The starting design is a 71-residue minibinder that lays its first helix across helical and strand residues of its target, a putative transcriptional regulator from Halobacteria. All structures and effects on binding described here are computed predictions, not measurements.

Target sequence: MVETNQFQEAVSTPTDGEGCCSPAPQPDAAVVEADVRLLSALASETRYEALRVLADAEGERCACEIERALPVSQSAVSQALGALYDAGLVERRKEGRWRYYRPTERARAVIETLDAVRSERR

Starting binder: SYRELVDLIDELAFDDYQSFAPALDAYEAGRISEREVVRRVRRILDDILRENPDNANLRELRRRIDEEYFQ

Modelled complex:
């Protein structure tokens, strides 16, 4: 083991550069990618509204209930639900010809956080 | 086969099922042939893709339909 500069010395007086020009640690690429994918899925009025409709329900909702709640076409709702599913924000199942949706626990956690942040800004 | 078509829709167009349901129902009721239901599904899918061209799963369904039912 090389007894190089102690961590305290490296922090206070970097040997290879000027203080504020030292590079910061790079975030974990996998975490960044996952978070951006999640946030991008929610960066749509239709997708977020669809998720909110599901989160406010006391169980599952079929696609037609979501379509009736939102001022958009059936195709737009279908695309929104697919995108939410791909991002891990909704679960889906079929029963015969009916497709049912519910939020994942991850989605519920995100909505709870948004509500908390909204309350703090007031 | 028809069963294969339904399986592809369930796999790649799960959230779009209601768009295809009238064609599927017509086939199951005996009102149209297998060839005709595949044509109707393809037409409906093309309409959806016109509005949603970047949907990877629907593009894959479109490719699979051509490969398995059209040359």
């Amino acid at each position: 083991m090389v007894e190089t500069n102690q961590f305290q010395e490296a922090v206070s007086t970097p040997t290879d550069g000027e203080g504020c020009c030292s590079p910061a640690p790079q975030p974990d690429a996998a975490v960044v990618e996952a978070d951006v994918r999640l946030l991008s899925a929610l960066a749509s009025e239709t997708r977020y509204e669809a998720l909110r409709v599901l989160a406010d329900a006391e169980g599952e909702r079929c696609a037609c209930e979501i379509e009736r709640a939102l001022p958009v076409s059936q195709s737009a709702v279908s695309q929104a639900l697919g995108a939410l599913y791909d991002a891990g924000l909704v679960e889906r199942r079929k029963e015969g010809r009916w497709r049912y949706y519910r939020p994942t626990e991850r989605a519920r956690a995100v909505i709870e956080t948004l509500d908390a942040v909204r309350s703090e800004r007031r | 086969s028809y069963r294969e078509l339904v399986d592809l829709i369930d796999e790649l167009a799960f959230d779009d099922y209601q768009s295809f349901a009238p064609a599927l129902d017509a086939y199951e009721a005996g009102r149209i042939s297998e060839r005709e239901v595949v044509r109707r599904v393809r037409r409906i899918l093309d309409d959806i893709l016109r509005e949603n061209p970047d949907n990877a799963n629907l593009r894959e369904l479109r490719r699979r339909i051509d490969e398995e039912y059209f040359q």

Binder Phe14 and Tyr17 rest against a basic stretch of the target, from Arg92 to Arg99, where binder Asp10, Asp15, Asp25 and Glu28 form salt bridges. Polar binder side chains also reach the target helix bearing Gln74, Ser75, Ser78 and Gln79. Each trial modifies the best design so far, called the reference, and is compared with it.

Problem: Estimate whether changing binder tyrosine 17 to glutamine improves, impairs or maintains binding.

Solution: It likely impairs it. Tyr17 lies against target Arg97 and Arg99, whereas the variant cannot be placed reliably. Glutamine may be too polar to replace the ring against these long side chains.

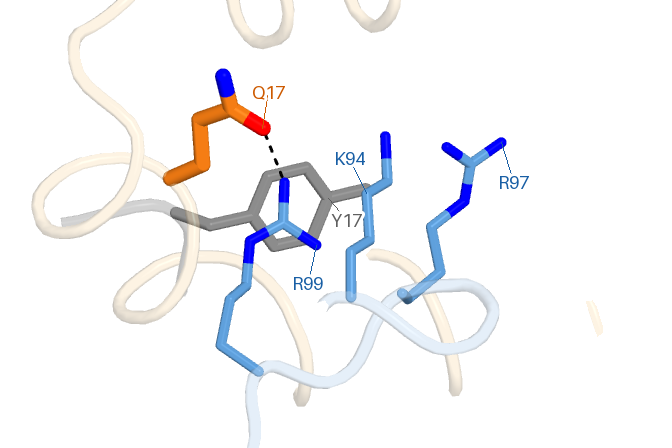
Tyrosine 17 to glutamine, with the old side chain gray, the new one orange, and target Lys94, Arg97 and Arg99 blue. Here and below, any dashes link polar atoms that lie close in one sampled model; some don't hold up in repeat predictions, and the text doesn't count them.

Problem: Would you expect binder glutamine 18 to asparagine, with serine 19 to leucine, to destabilise the complex?

Solution: No, stability likely stays about the same, and the reference stands. Position 18 moves its hydrogen bond from the target's Arg97 backbone to Glu67. Leu19 trades a hydrogen bond with target Gln74 for packing against Gln74 and Ser75, while binder Asn52 loses its bond to Ser75.

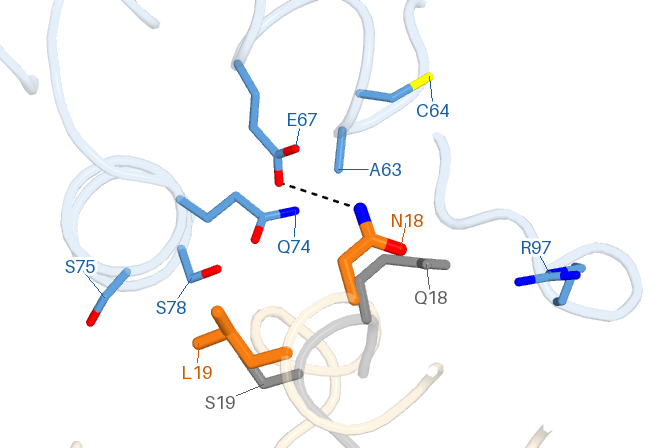
Glutamine 18 to asparagine and serine 19 to leucine, near target Glu67, Gln74, Ser75 and Arg97.

Problem: Does binder glutamine 18 to asparagine alone leave binding intact?

Solution: Yes, predicted binding is essentially untouched. The shorter amide gives up the bond to the target's Arg97 backbone and only grazes Ala63, Glu67 and Gln74, suggesting that this bond contributes little.

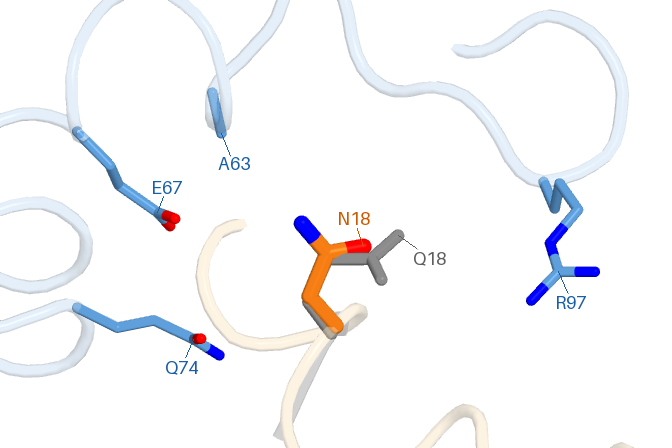
Glutamine 18 to asparagine, with target Ala63, Glu67, Gln74 and Arg97.

Problem: Determine whether binding rises after changing binder glutamate 51 to aspartate.

Solution: No, it is predicted to stay flat. Glu51, on the second helix, only brushes target Ser75, so there is probably little to lose when the shorter aspartate makes no lasting contact.

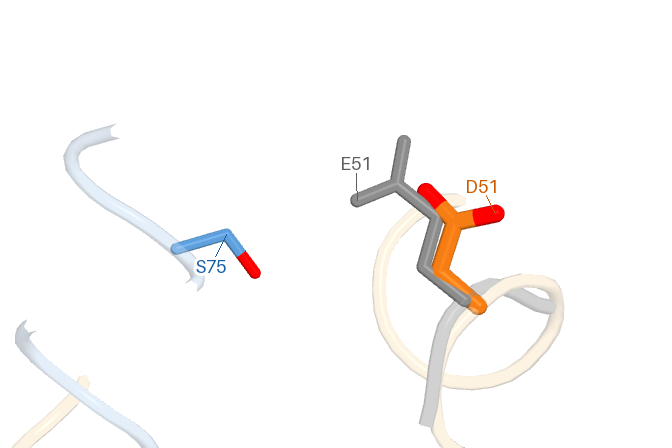
Glutamate 51 to aspartate, with target Ser75.

Problem: Estimate how binder tyrosine 17 to serine, with asparagine 55 to glutamine, affects binding.

Solution: The pair likely impairs it. It removes the ring against target Arg97 and Arg99 and lengthens a loop residue that bonds to target Gln79. The variant's placement is uncertain, and either substitution could be responsible.

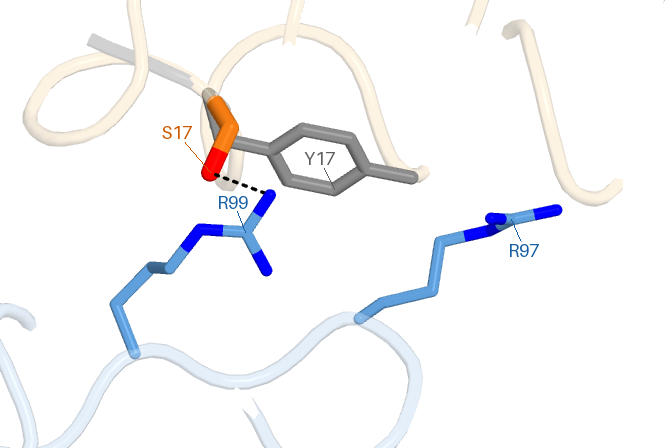
Tyrosine 17 to serine, with target Arg97 and Arg99.

Problem: Would you expect binder aspartate 10 to asparagine, with phenylalanine 14 to methionine, to destabilise the complex?

Solution: Yes, it is likely much destabilised, and no dependable arrangement emerges. Asparagine lacks the charge that pairs with target Lys94 and Arg99, and methionine lacks the flat ring that covers the target's strands. Both losses could matter.

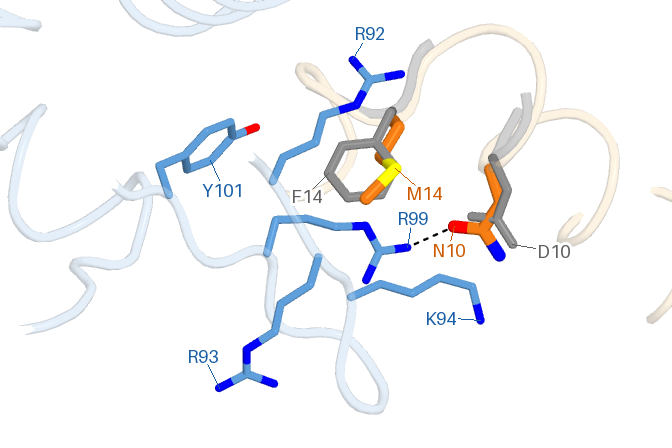
Aspartate 10 to asparagine and phenylalanine 14 to methionine, near target Arg92, Arg93, Lys94 and Arg99.

Problem: Does binder phenylalanine 14 to tryptophan, with tyrosine 17 to methionine, leave binding intact?

Solution: Yes, and it improves predicted binding, making this the reference. Trp14 keeps the strand contacts, reaches target Tyr101 and bonds through its backbone to Arg99. Met17 still lies against target Arg97 and Arg99. Binder Ala21 and Leu24 now meet target Arg97, and binder Gln18 meets Trp98, although binder Asp16 and Gln18 lose hydrogen bonds. Broader packing may explain the pair's gain.

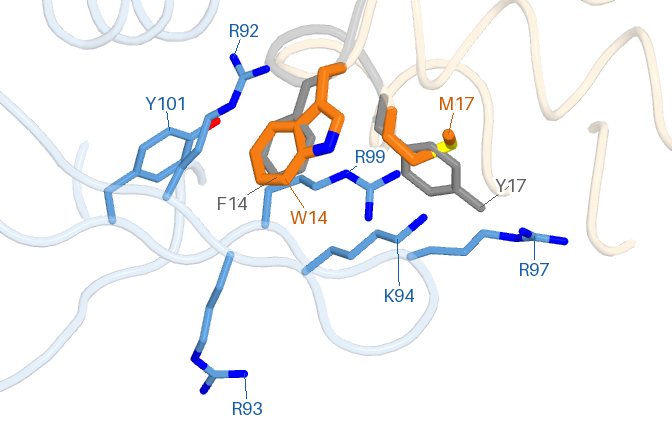
Phenylalanine 14 to tryptophan and tyrosine 17 to methionine, near target Arg92, Arg97, Arg99 and Tyr101.

Problem: Determine whether binding rises after changing binder methionine 17 to glutamine.

Solution: No, it is predicted to fall sharply, with no trustworthy placement. The side chains are similar in length, so the contact with target Arg97 and Arg99 seems to need nonpolar surface.

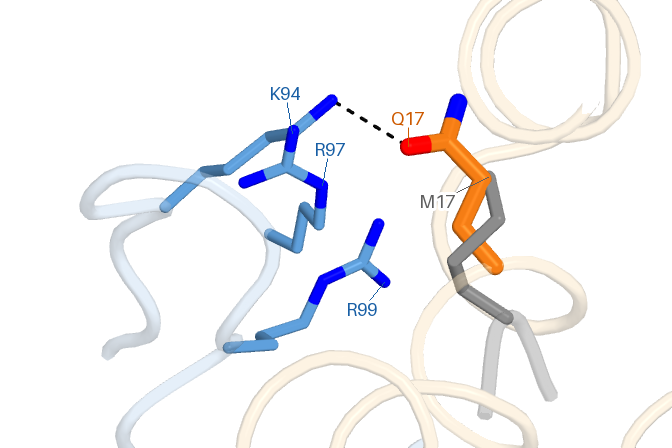
Methionine 17 to glutamine, with target Lys94, Arg97 and Arg99.

Problem: Estimate how binder glutamine 18 to isoleucine, with glutamate 28 to lysine, affects binding.

Solution: The pair likely impairs it severely, leaving the binding geometry unresolved. Lysine puts a positive charge where glutamate pairs with target Arg97, and branched isoleucine may fit poorly against target Trp98. Their effects cannot be separated.

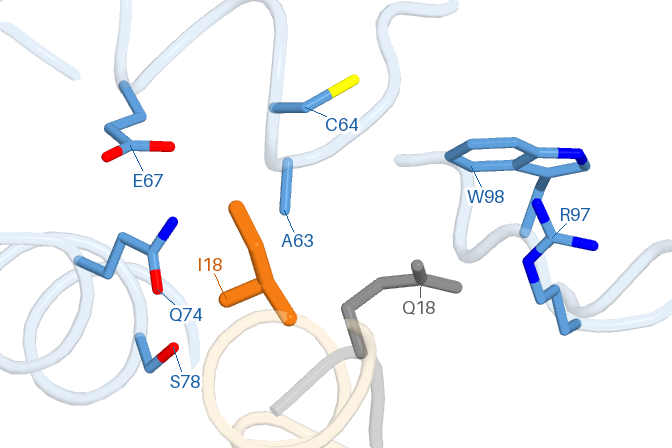
Glutamine 18 to isoleucine, near target Glu67, Gln74, Arg97 and Trp98.

Problem: Would you expect binder glutamate 28 to tryptophan, with asparagine 52 to glutamine, to destabilise the complex?

Solution: Yes, likely by a wide margin. An acidic partner for target Arg97 disappears, and the loop residue against target Gln79 grows longer. The lost salt bridge is a plausible cause, but there is no reliable structure to check.

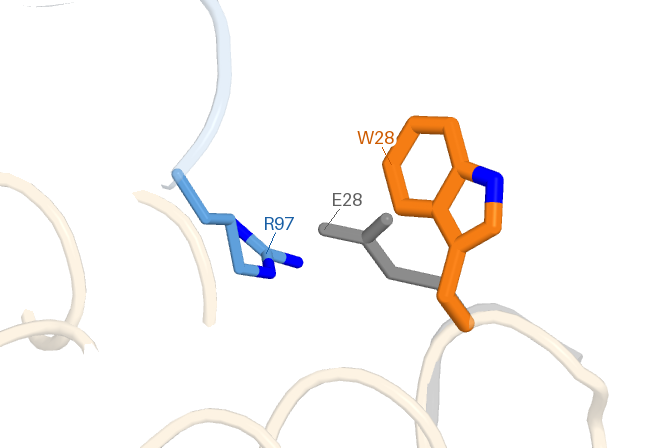
Glutamate 28 to tryptophan, overlaid on the reference pose, with target Arg97.

Problem: Does binder tryptophan 14 to phenylalanine, with serine 19 to leucine, leave binding intact?

Solution: Yes, and predicted binding improves, so both are carried forward. Phe14 keeps tryptophan's contacts except target Tyr101. Leu19 settles against target Gln74 and Ser75, where serine hardly reaches Gln74, and binder Gln18 regains its bond to the Arg97 backbone. Leucine's packing may help, though it brings no gain in the earlier pairing with Asn18.

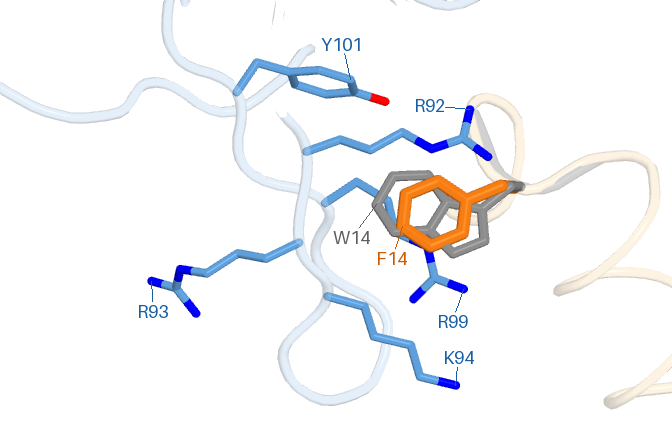
Tryptophan 14 to phenylalanine, with target Arg92, Arg93, Lys94, Arg99 and Tyr101.

Problem: Determine whether binding rises after changing binder leucine 19 to valine and aspartate 25 to leucine.

Solution: No, it is predicted to drop steeply. Valine touches target Gln74 but misses Ser75, Leu25 cannot form the salt bridge to target Arg97, and binder Leu24 also loses that arginine. The pair appears to loosen both target patches.

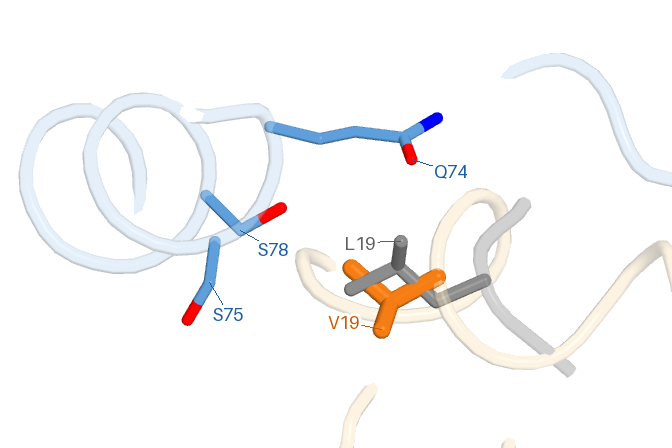
Leucine 19 to valine, with target Gln74, Ser75 and Ser78.

Problem: Estimate how binder aspartate 10 to glutamate, with glutamate 51 to glutamine, affects binding.

Solution: The pair likely maintains it, and neither is kept. Glu10 preserves the salt bridges to target Lys94 and Arg99, suggesting that charge matters more than length. Gln51 loses the hydrogen bonds that Glu51 now makes to target Ser73 and Ser75, at no evident net cost.

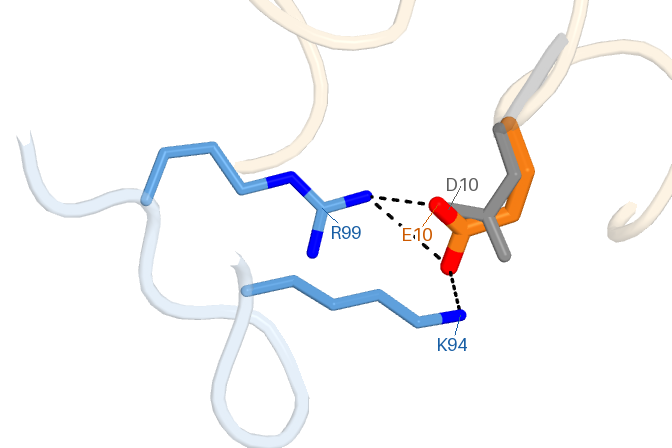
Aspartate 10 to glutamate, with target Lys94 and Arg99.

Problem: Would you expect binder aspartate 16 to phenylalanine to destabilise the complex?

Solution: No, the complex is likely stabilised, and this becomes the reference. Aspartate scarcely meets target Ser78, whereas the ring spreads over Ser75, Ser78 and Gln79. Binder Asp15 also gains contact with target Gly82. Even a polar helix face can apparently offer an aromatic ring useful packing.

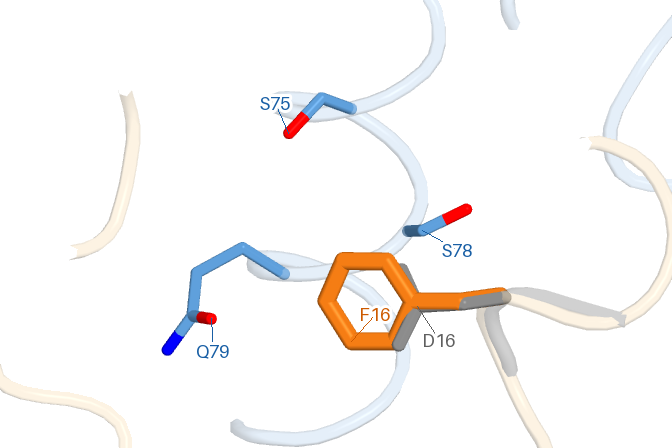
Aspartate 16 to phenylalanine, with target Ser75, Ser78 and Gln79.

Problem: Does binder aspartate 15 to alanine leave binding intact?

Solution: No, it impairs predicted binding. Alanine keeps the backbone hydrogen bond and packing with target Ser78, but loses the salt bridge to Arg92, the hydrogen bond to Tyr101 and contact with Gly82. The carboxylate probably anchors the binder between the target's helix and strands.

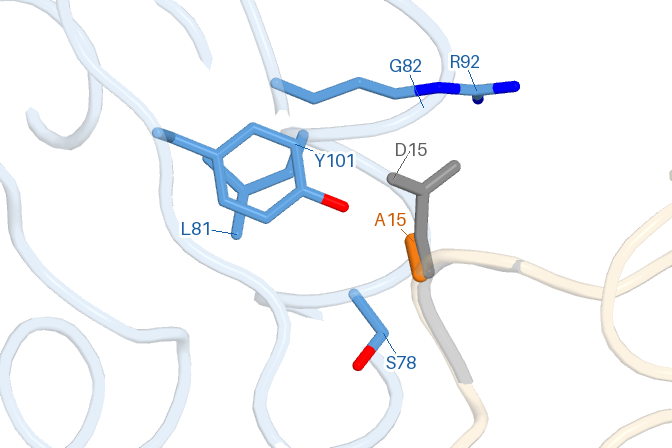
Aspartate 15 to alanine, near target Ser78, Gly82, Arg92 and Tyr101.

Problem: Determine whether binding rises after changing binder aspartate 10 to proline and leucine 19 to valine.

Solution: No, a large fall is predicted, and the binder has no convincing position. Proline removes the charge facing target Lys94 and Arg99 and may distort the binder's helix, while valine offers less reach toward target Ser75. Either could contribute.

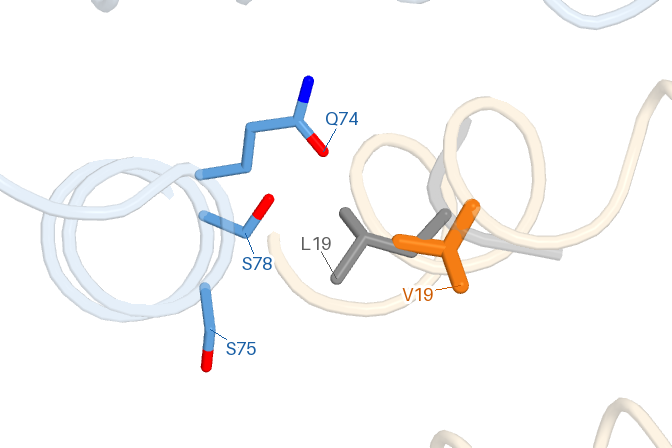
Leucine 19 to valine, overlaid on the reference pose, with target Gln74, Ser75 and Ser78.

The best design overall carries aspartate 16 to phenylalanine, tyrosine 17 to methionine and serine 19 to leucine. It is predicted to bind far better than the start, with a confidently modelled interface.

Final binder: SYRELVDLIDELAFDFMQLFAPALDAYEAGRISEREVVRRVRRILDDILRENPDNANLRELRRRIDEEYFQ

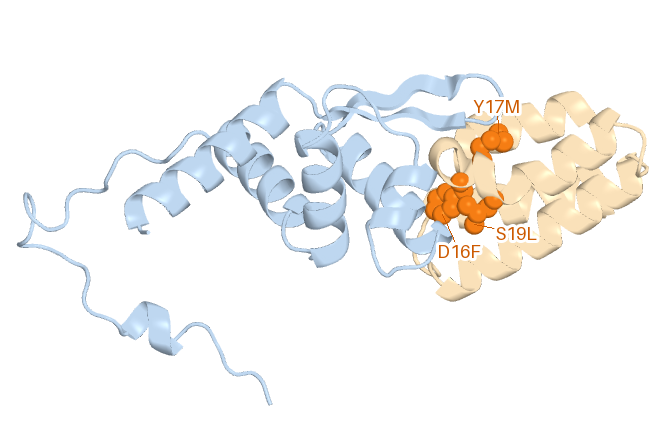
The final complex, with the target pale blue, the binder pale orange and side chains that differ from the start as orange spheres.

The predictions favor a binder helix that combines acidic and nonpolar side chains. Acids suit position 10 against target Lys94 and Arg99, position 15 against Arg92 and Tyr101, and positions 25 and 28 against Arg97, though only Asp15 is tested alone. For packing, they favor aromatic rings at binder position 14 on the target's strands and 16 on its helix, methionine or tyrosine at 17 and, more tentatively, leucine at 19. Binder positions 18 and 51 appear to tolerate conservative polar substitutions. The predictions argue against glutamine at 17 and alanine at 15 and, from paired substitutions only, against serine at 17, valine at 19, losing the ring at 14 or removing the acids at 10, 25 and 28.